# A nanobody against a bacterial thiopurine S-methyltransferase

The target was a thiopurine S-methyltransferase from Bacteroidota, or possibly one domain of it. Its site centered on a helix and the loop leading into it, where acidic side chains lay among small and hydrophobic ones.

Target: MNTFLSADYWNERYKKEETGWDIGYVSTPLKTYIDQLTGKDIRILIPGGGNSYEAAYLLEKGFSNITVIDIAPVVAERLNTQFRDYGNRIQVICGDFFALTGSYNLILEQTFFCAIDPSLREAYAEKMQQLLNPGGKLVGLLFNRSFDNNPPFGGDEKEYSNLFTPFFQIQIMEPSYNSIPQRAGSELFVILQKDKENV

Starting nanobody: QVQLQESGGGLEQPGGSLRLSCATSGVTGRLYATGWYRQAPGKQRELVATFYSSGRTNYADFVEGRFTISRDNAKNTVYLQMNGLRPEDTAVYYCHALIYDSGRGTIEKYWGQGTQVTVSS

The predicted pose of the binder on its target:
């Protein structure tokens, strides 16, 4: 029942970790990227939303077509309560990312990729491509290091390039210089674009 | 329905070799990946190697080039060739598969029962 990296696994971690942790921030690289966007009604997906500081920031900046998905019921309930006054500008889905359907212009990735079983990485890349409209982008942060304890699961630029080039044009994959000081040099900022032709 | 049957574990000396096999049966959905995890006593289960349906592979850092994962499609069998065995490789090794389940509309994880690998002097 409580298998590693399952819905139950993550639901229990969020219940327990809320008493001990509060990071409180949209990452600086993603904030900088969001600030350059002009279309406020583009369809935006945030998978593995957790406390979803990115969703809150997007709403503050007037974005009106946001979807957050998380497998943990406690997260979905908390986010529904937190965002209830925003109406249909944001949708919170409690569910399995790999079962999700839809089409989006932008997917924001932080701390979801590193939380999934690495054996699912090709499925992740494929699902991200399927969820994007032609020309749509996956934008986010990926860890550029290994970890002694998993999750998080790490990786490096070579592995990520090999993983994503069958599915995306890699527009940016570079060390993140806007990371918080204790993470400097351990993250890559990525912009991955789906081809503009339909699949 | 989906069944994963491991074999090939055993006792070996440091520097020795073992080949693990994982035969899959009952697969009715798309197979995304097959791979190996291991779990030593008192430790968390950890990924060893993955064979993706694309033919690509991935290895944990601790493998350090000593193990090779491969697949025989005709036999629906994935192999882990383990060379240069060390005492630290002692663990139960679990075959793992990711298969689309049309009833649930998602990718499901399947596990074998595990096979013991023991490396001692």
């Amino acid at each position: 029942m409580n298998t590693f990296l399952s819905a139950d696994y993550w639901n229990e971690r969020y219940k327990k970790e809320e008493t001990g942790w509060d990071i409180g921030y949209v990452s600086t690289p993603l904030k900088t990227y969001i600030d350059q966007l002009t279309g406020k009604d583009i369809r935006i997906l945030i998978p593995g939303g957790g406390n979803s500081y990115e969703a809150a920031y997007l709403l503050e900046k007037g974005f009106s077509n946001i979807t957050v998905i998380d497998i943990a019921p406690v997260v979905a309930e908390r986010l529904n309560t937190q965002f209830r006054d925003y109406g249909n500008r944001i949708q919170v889905i409690c569910g399995d990312f790999f079962a999700l359907t839809g089409s989006y212009n932008l997917i924001l990735e932080q701390t979801f990729f590193c939380a999934i079983d690495p054996s699912l990485r090709e499925a992740y890349a494929e699902k991200m491509q399927q969820l994007l409209n032609p020309g749509g982008k996956l934008v986010g942060l990926l860890f550029n290091r290994s970890f002694d304890n998993n999750p998080p699961f790490g990786g490096d630029e070579k592995e990520y390039s090999n993983l994503f080039t069958p599915f995306f044009q890699i527009q940016i994959m570079e060390p993140s210089y806007n990371s918080i000081p204790q993470r400097a040099g351990s993250e890559l900022f990525v912009i991955l674009q789906k081809d503009k032709e339909n699949v | 329905q989906v069944q994963l049957q491991e074999s090939g574990g055993g006792l070996e000396q440091p520097g020795g070799s073992l080949r693990l096999s994982c035969a899959t049966s009952g697969v009715t959905g798309r197979l995304y990946a097959t791979g190996w995890y291991r779990q030593a006593p008192g430790k968390q289960r950890e990924l060893v190697a993955t064979f993706y349906s694309s033919g690509r592979t991935n290895y944990a850092d601790f493998v350090e080039g000593r193990f090779t994962i491969s697949r025989d499609n005709a036999k629906n069998t994935v192999y882990l060739q383990m060379n240069g065995l060390r005492p630290e490789d002692t663990a139960v090794y679990y075959c793992h598969a990711l298969i689309y389940d049309s009833g649930r509309g998602t990718i499901e994880k399947y596990w074998g029962q595990g096979t013991q690998v023991t490396v001692s002097s």

Residues are numbered sequentially along each chain, without an antibody numbering scheme. All structures and outcomes here were computed rather than measured, and may be mistaken.

The nanobody began as the working design, and each mutant was built from, and compared with, the best design so far.

## CDR2 against the helix

The first mutant, S54L, replaced a CDR2 serine that hydrogen-bonded to the target's E122. It ranked far worse, and the prediction could not place it reliably. Leucine cannot make that bond, and its bulk probably fitted poorly beside the carboxylate.

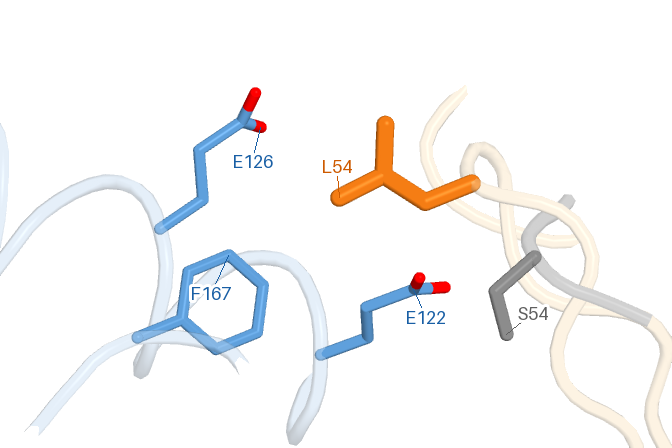
S54L near the target's E122, E126 and F167, with the old side chain gray, the new one orange and target residues blue. Here and below, any dashes link polar atoms that lie close in one sampled model; a bond that most other predictions lack is treated as absent in the text.

Y52W enlarged a tyrosine that hydrogen-bonded to the backbone of the target's P118 and rested against S119 and E122. This also ranked much worse, with no dependable binding geometry. Tryptophan likely could not reproduce the fit of tyrosine's ring and hydroxyl.

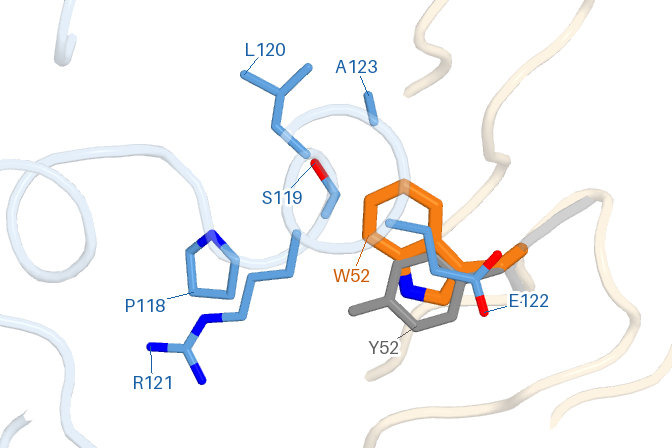
Y52W overlaid on the earlier pose, beside target residues P118 to A123.

## CDR3 beside F98 and A99

In CDR3, G105 only grazed the target's F98 and A99. G105Y ranked far below the working design, and its position on the target was uncertain. A rigid ring may have been hard to accommodate here, though the contacts did not show why.

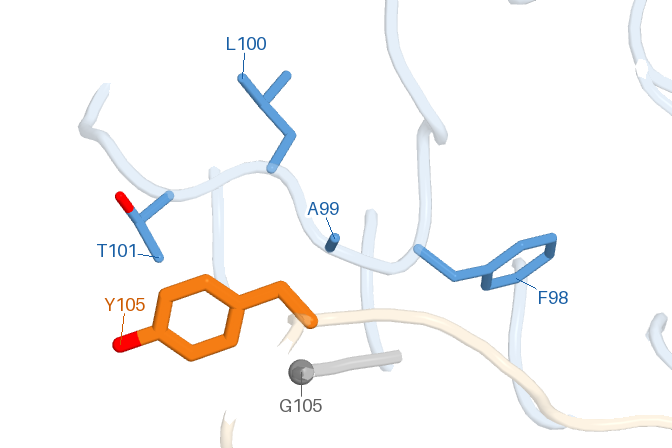
G105Y overlaid on the earlier pose, near target residues F98 to T101.

Next door, T106N changed a threonine that hydrogen-bonded to the target's D96 and lay against A99. The ranking fell steeply, and no convincing complex emerged. Asparagine can donate hydrogen bonds too, but its different reach and missing methyl group may have spoiled the match.

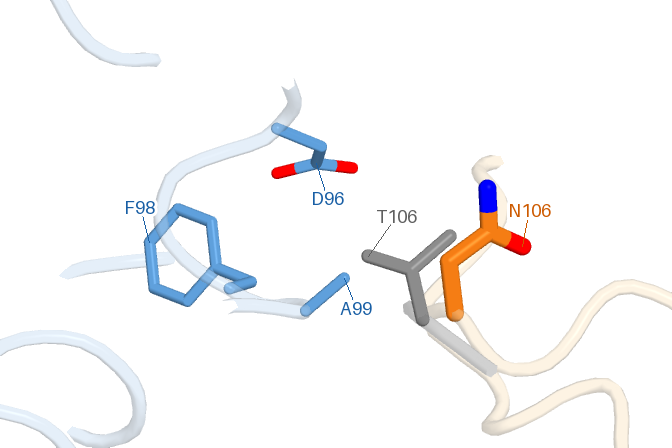
T106N overlaid on the earlier pose, with the target's D96, F98 and A99.

## Along the helix, from S119 to A123

S54T kept a hydroxyl at the position that bonded to the target's E122, while adding a methyl group. It ranked far worse and could not be placed with confidence. A hydroxyl alone was apparently not enough, perhaps because branching crowded the site or turned the group away.

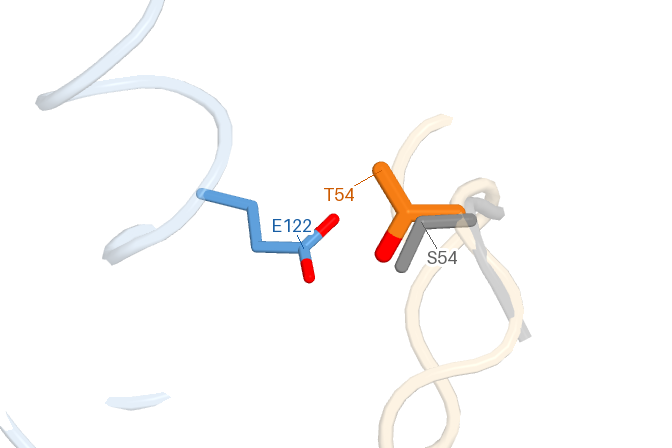
S54T overlaid on the earlier pose, next to the target's E122.

In CDR1, Y32 sat against the target's A123. Swapping it for tryptophan, Y32W, gave a much worse ranking and an unsettled pose. The double ring may have been too large for that spot.

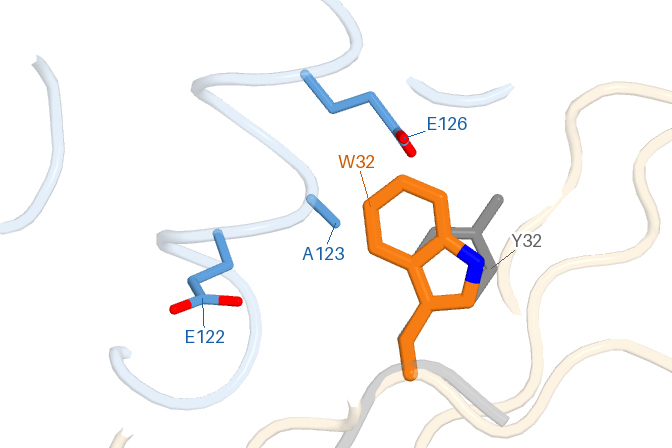
Y32W overlaid on the earlier pose, with the target's E122, A123 and E126.

R56Y put an aromatic ring in place of the CDR2 arginine that formed a salt bridge with the target's E122. The mutant ranked far worse, leaving no trustworthy interface to inspect. Losing the positive partner of that glutamate was the likeliest cause.

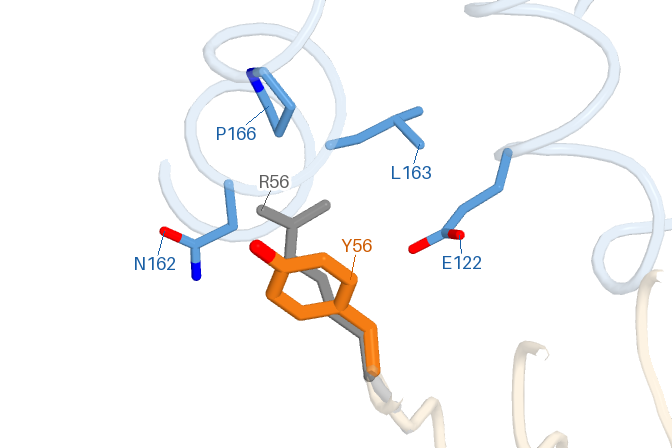
R56Y overlaid on the earlier pose, near the target's E122, N162 and P166.

T50R introduced arginine where a CDR2 threonine nestled against the target's S119. It too ranked much worse, without a reliable pose. A long, charged chain probably had little room where the short threonine already reached the target.

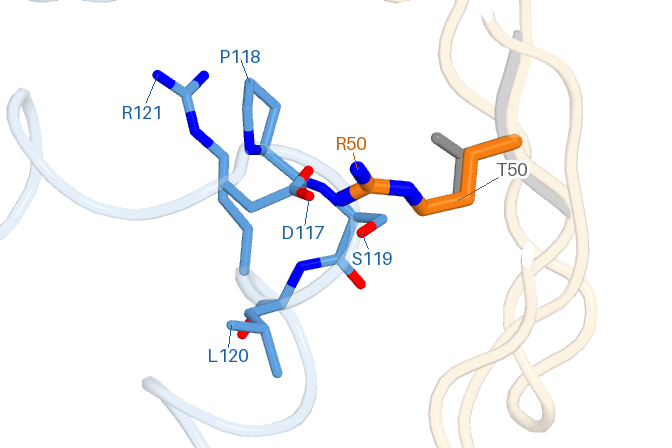
T50R overlaid on the earlier pose, facing target residues D117 to R121.

## The CDR3 rim and the P118 backbone

G105R returned to the glycine that brushed the target's F98 and A99. This mutant ranked better and became the working design. The arginine made only the same glancing contacts, so they did not explain the gain. Unlike tyrosine, its flexible, charged chain may have been comfortable pointing into solvent.

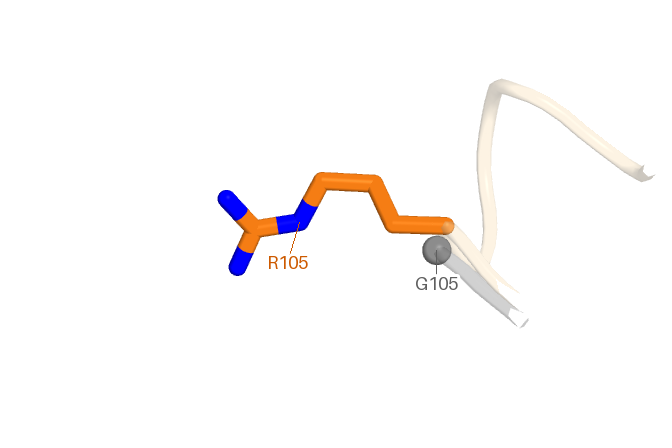
G105R, with no target residue close enough to be drawn.

With R105 in place, Y52R replaced the tyrosine that bonded to the target's P118 backbone and leaned on S119 and E122. It ranked far worse, and its placement was doubtful. Any attraction to E122 apparently could not make up for losing the tyrosine's fit.

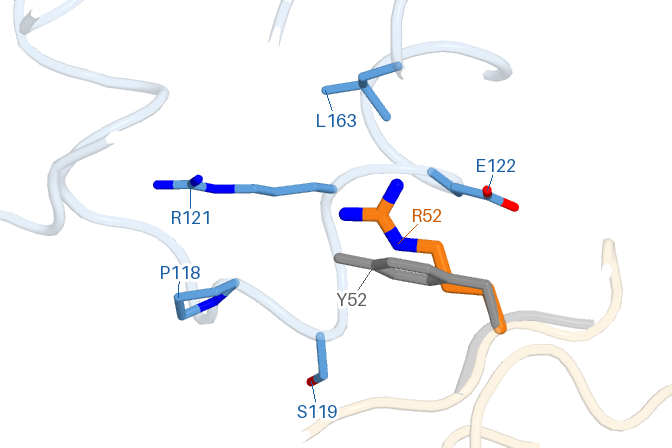
Y52R overlaid on the earlier pose, with the target's P118, S119, R121 and E122.

Y52S shrank that same tyrosine, keeping a hydroxyl but dropping the ring that lay on the target's S119 and E122. Again the ranking was much worse. The serine touched and hydrogen-bonded to E122, and the nanobody's A33 now met S119, but the bond to P118 was gone. Together, the three replacements suggested that both tyrosine's shape and its reach mattered.

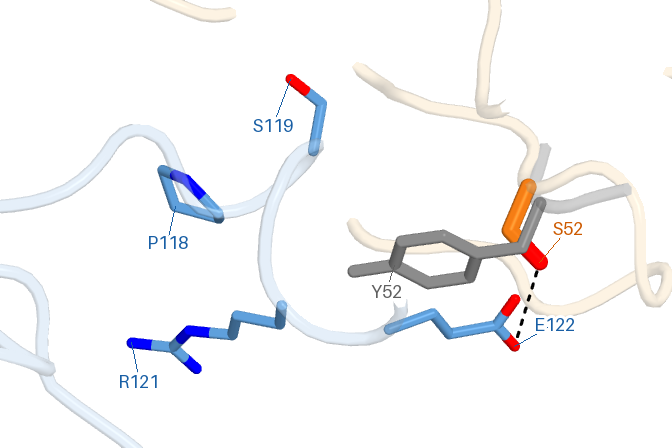
Y52S beside the target's P118, S119, R121 and E122.

## The acidic residues D117 and E122

K109Y exchanged a CDR3 lysine that had a salt bridge to the target's D117. It ranked better and was carried forward alongside G105R. The tyrosine hydrogen-bonded to D117 and also packed against both D117 and L120. It probably helped by keeping a polar partner for the aspartate while covering the hydrophobic surface next to it.

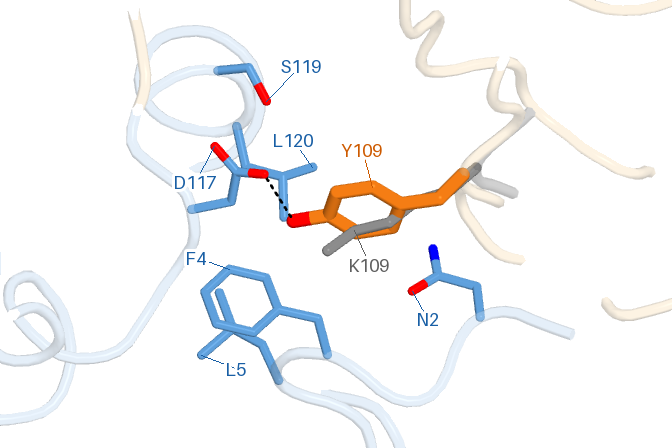
K109Y among the target's F4, D117, S119 and L120.

S54A removed just the hydroxyl that bonded to the target's E122. The mutant ranked far worse. Alanine scarcely reached the glutamate, and added packing between the nanobody's R56 and E122 did not compensate. Since leucine and threonine had also ranked poorly, this position seemed to need both small size and a hydroxyl.

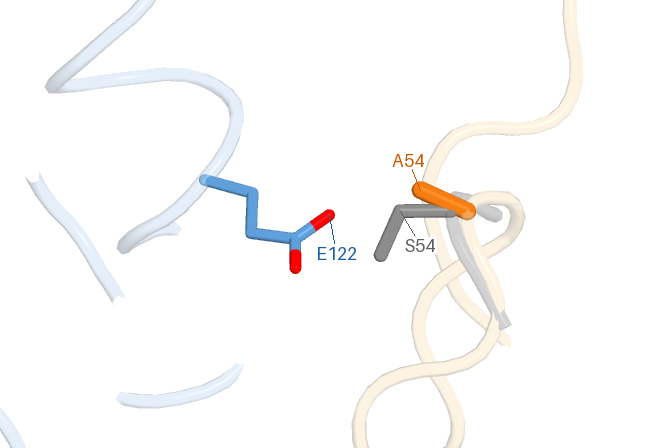
S54A next to the target's E122.

## Around S119 and A123

At the base of CDR3, the nanobody's H96 made only faint contact with the target's S119. H96S ranked better and joined the working design. The serine had no lasting contact with the target, but other residues gained some: framework Y37 packed against the target's F4, and both Y37 and T50 hydrogen-bonded to S119. Removing the bulky histidine may have let these neighbors settle closer.

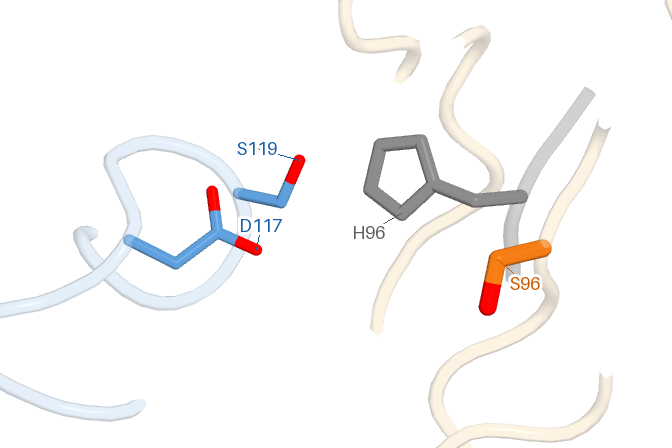
H96S near the target's D117 and S119.

Y32F took the hydroxyl off the CDR1 tyrosine lying against the target's A123. It ranked about the same, so the working design kept Y32. Phenylalanine preserved the contact with A123, suggesting that a single ring did the job and the hydroxyl added little.

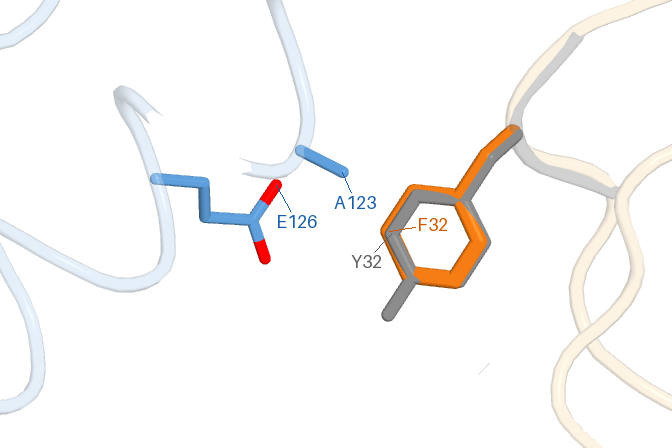
Y32F with the target's A123 and E126.

## What this surface wants

The best design carried G105R/K109Y/H96S. It ranked far better than the starting nanobody, and its interface was predicted with confidence.

Final nanobody: QVQLQESGGGLEQPGGSLRLSCATSGVTGRLYATGWYRQAPGKQRELVATFYSSGRTNYADFVEGRFTISRDNAKNTVYLQMNGLRPEDTAVYYCSALIYDSGRRTIEYYWGQGTQVTVSS

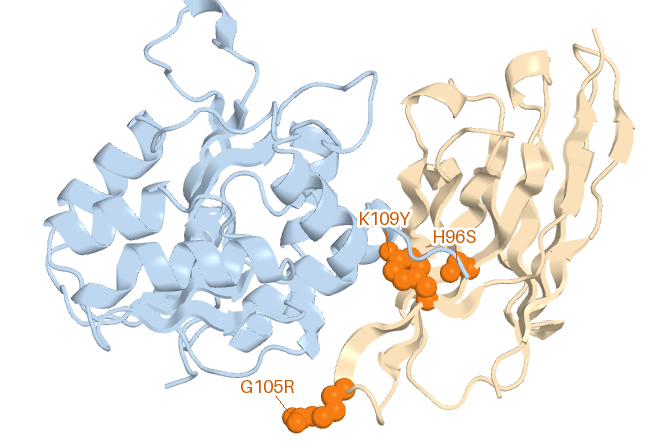
The whole final complex, with the target pale blue, the nanobody pale orange and the side chains that differ from the start as orange spheres.

The predictions favored a precise CDR2 fit against the target's helix: compact T50 at S119, Y52 reaching the P118 backbone, and both the small hydroxyl of S54 and the positive charge of R56 at E122. Every change tried at these positions ranked far worse. In CDR1, they favored a single aromatic ring at position 32 against the target's A123, with tryptophan best avoided.

In CDR3, the predictions preferred threonine to asparagine at 106, facing the target's D96 and A99, and tyrosine to lysine at 109, where it could both bond and pack at D117. A small serine at the nanobody's position 96 appeared to help its neighbors engage, while the rim at 105 suited arginine but not tyrosine.

Untested positions completed the modelled interface. The nanobody's R30 paired with the target's E126, L47 covered P118, L98 and I107 packed on L120, and Y37 and W111 met F4. Overall, the predictions favored keeping well-placed partners for the target's acidic residues, covering the hydrophobic surface beside them, and avoiding extra bulk against the helix.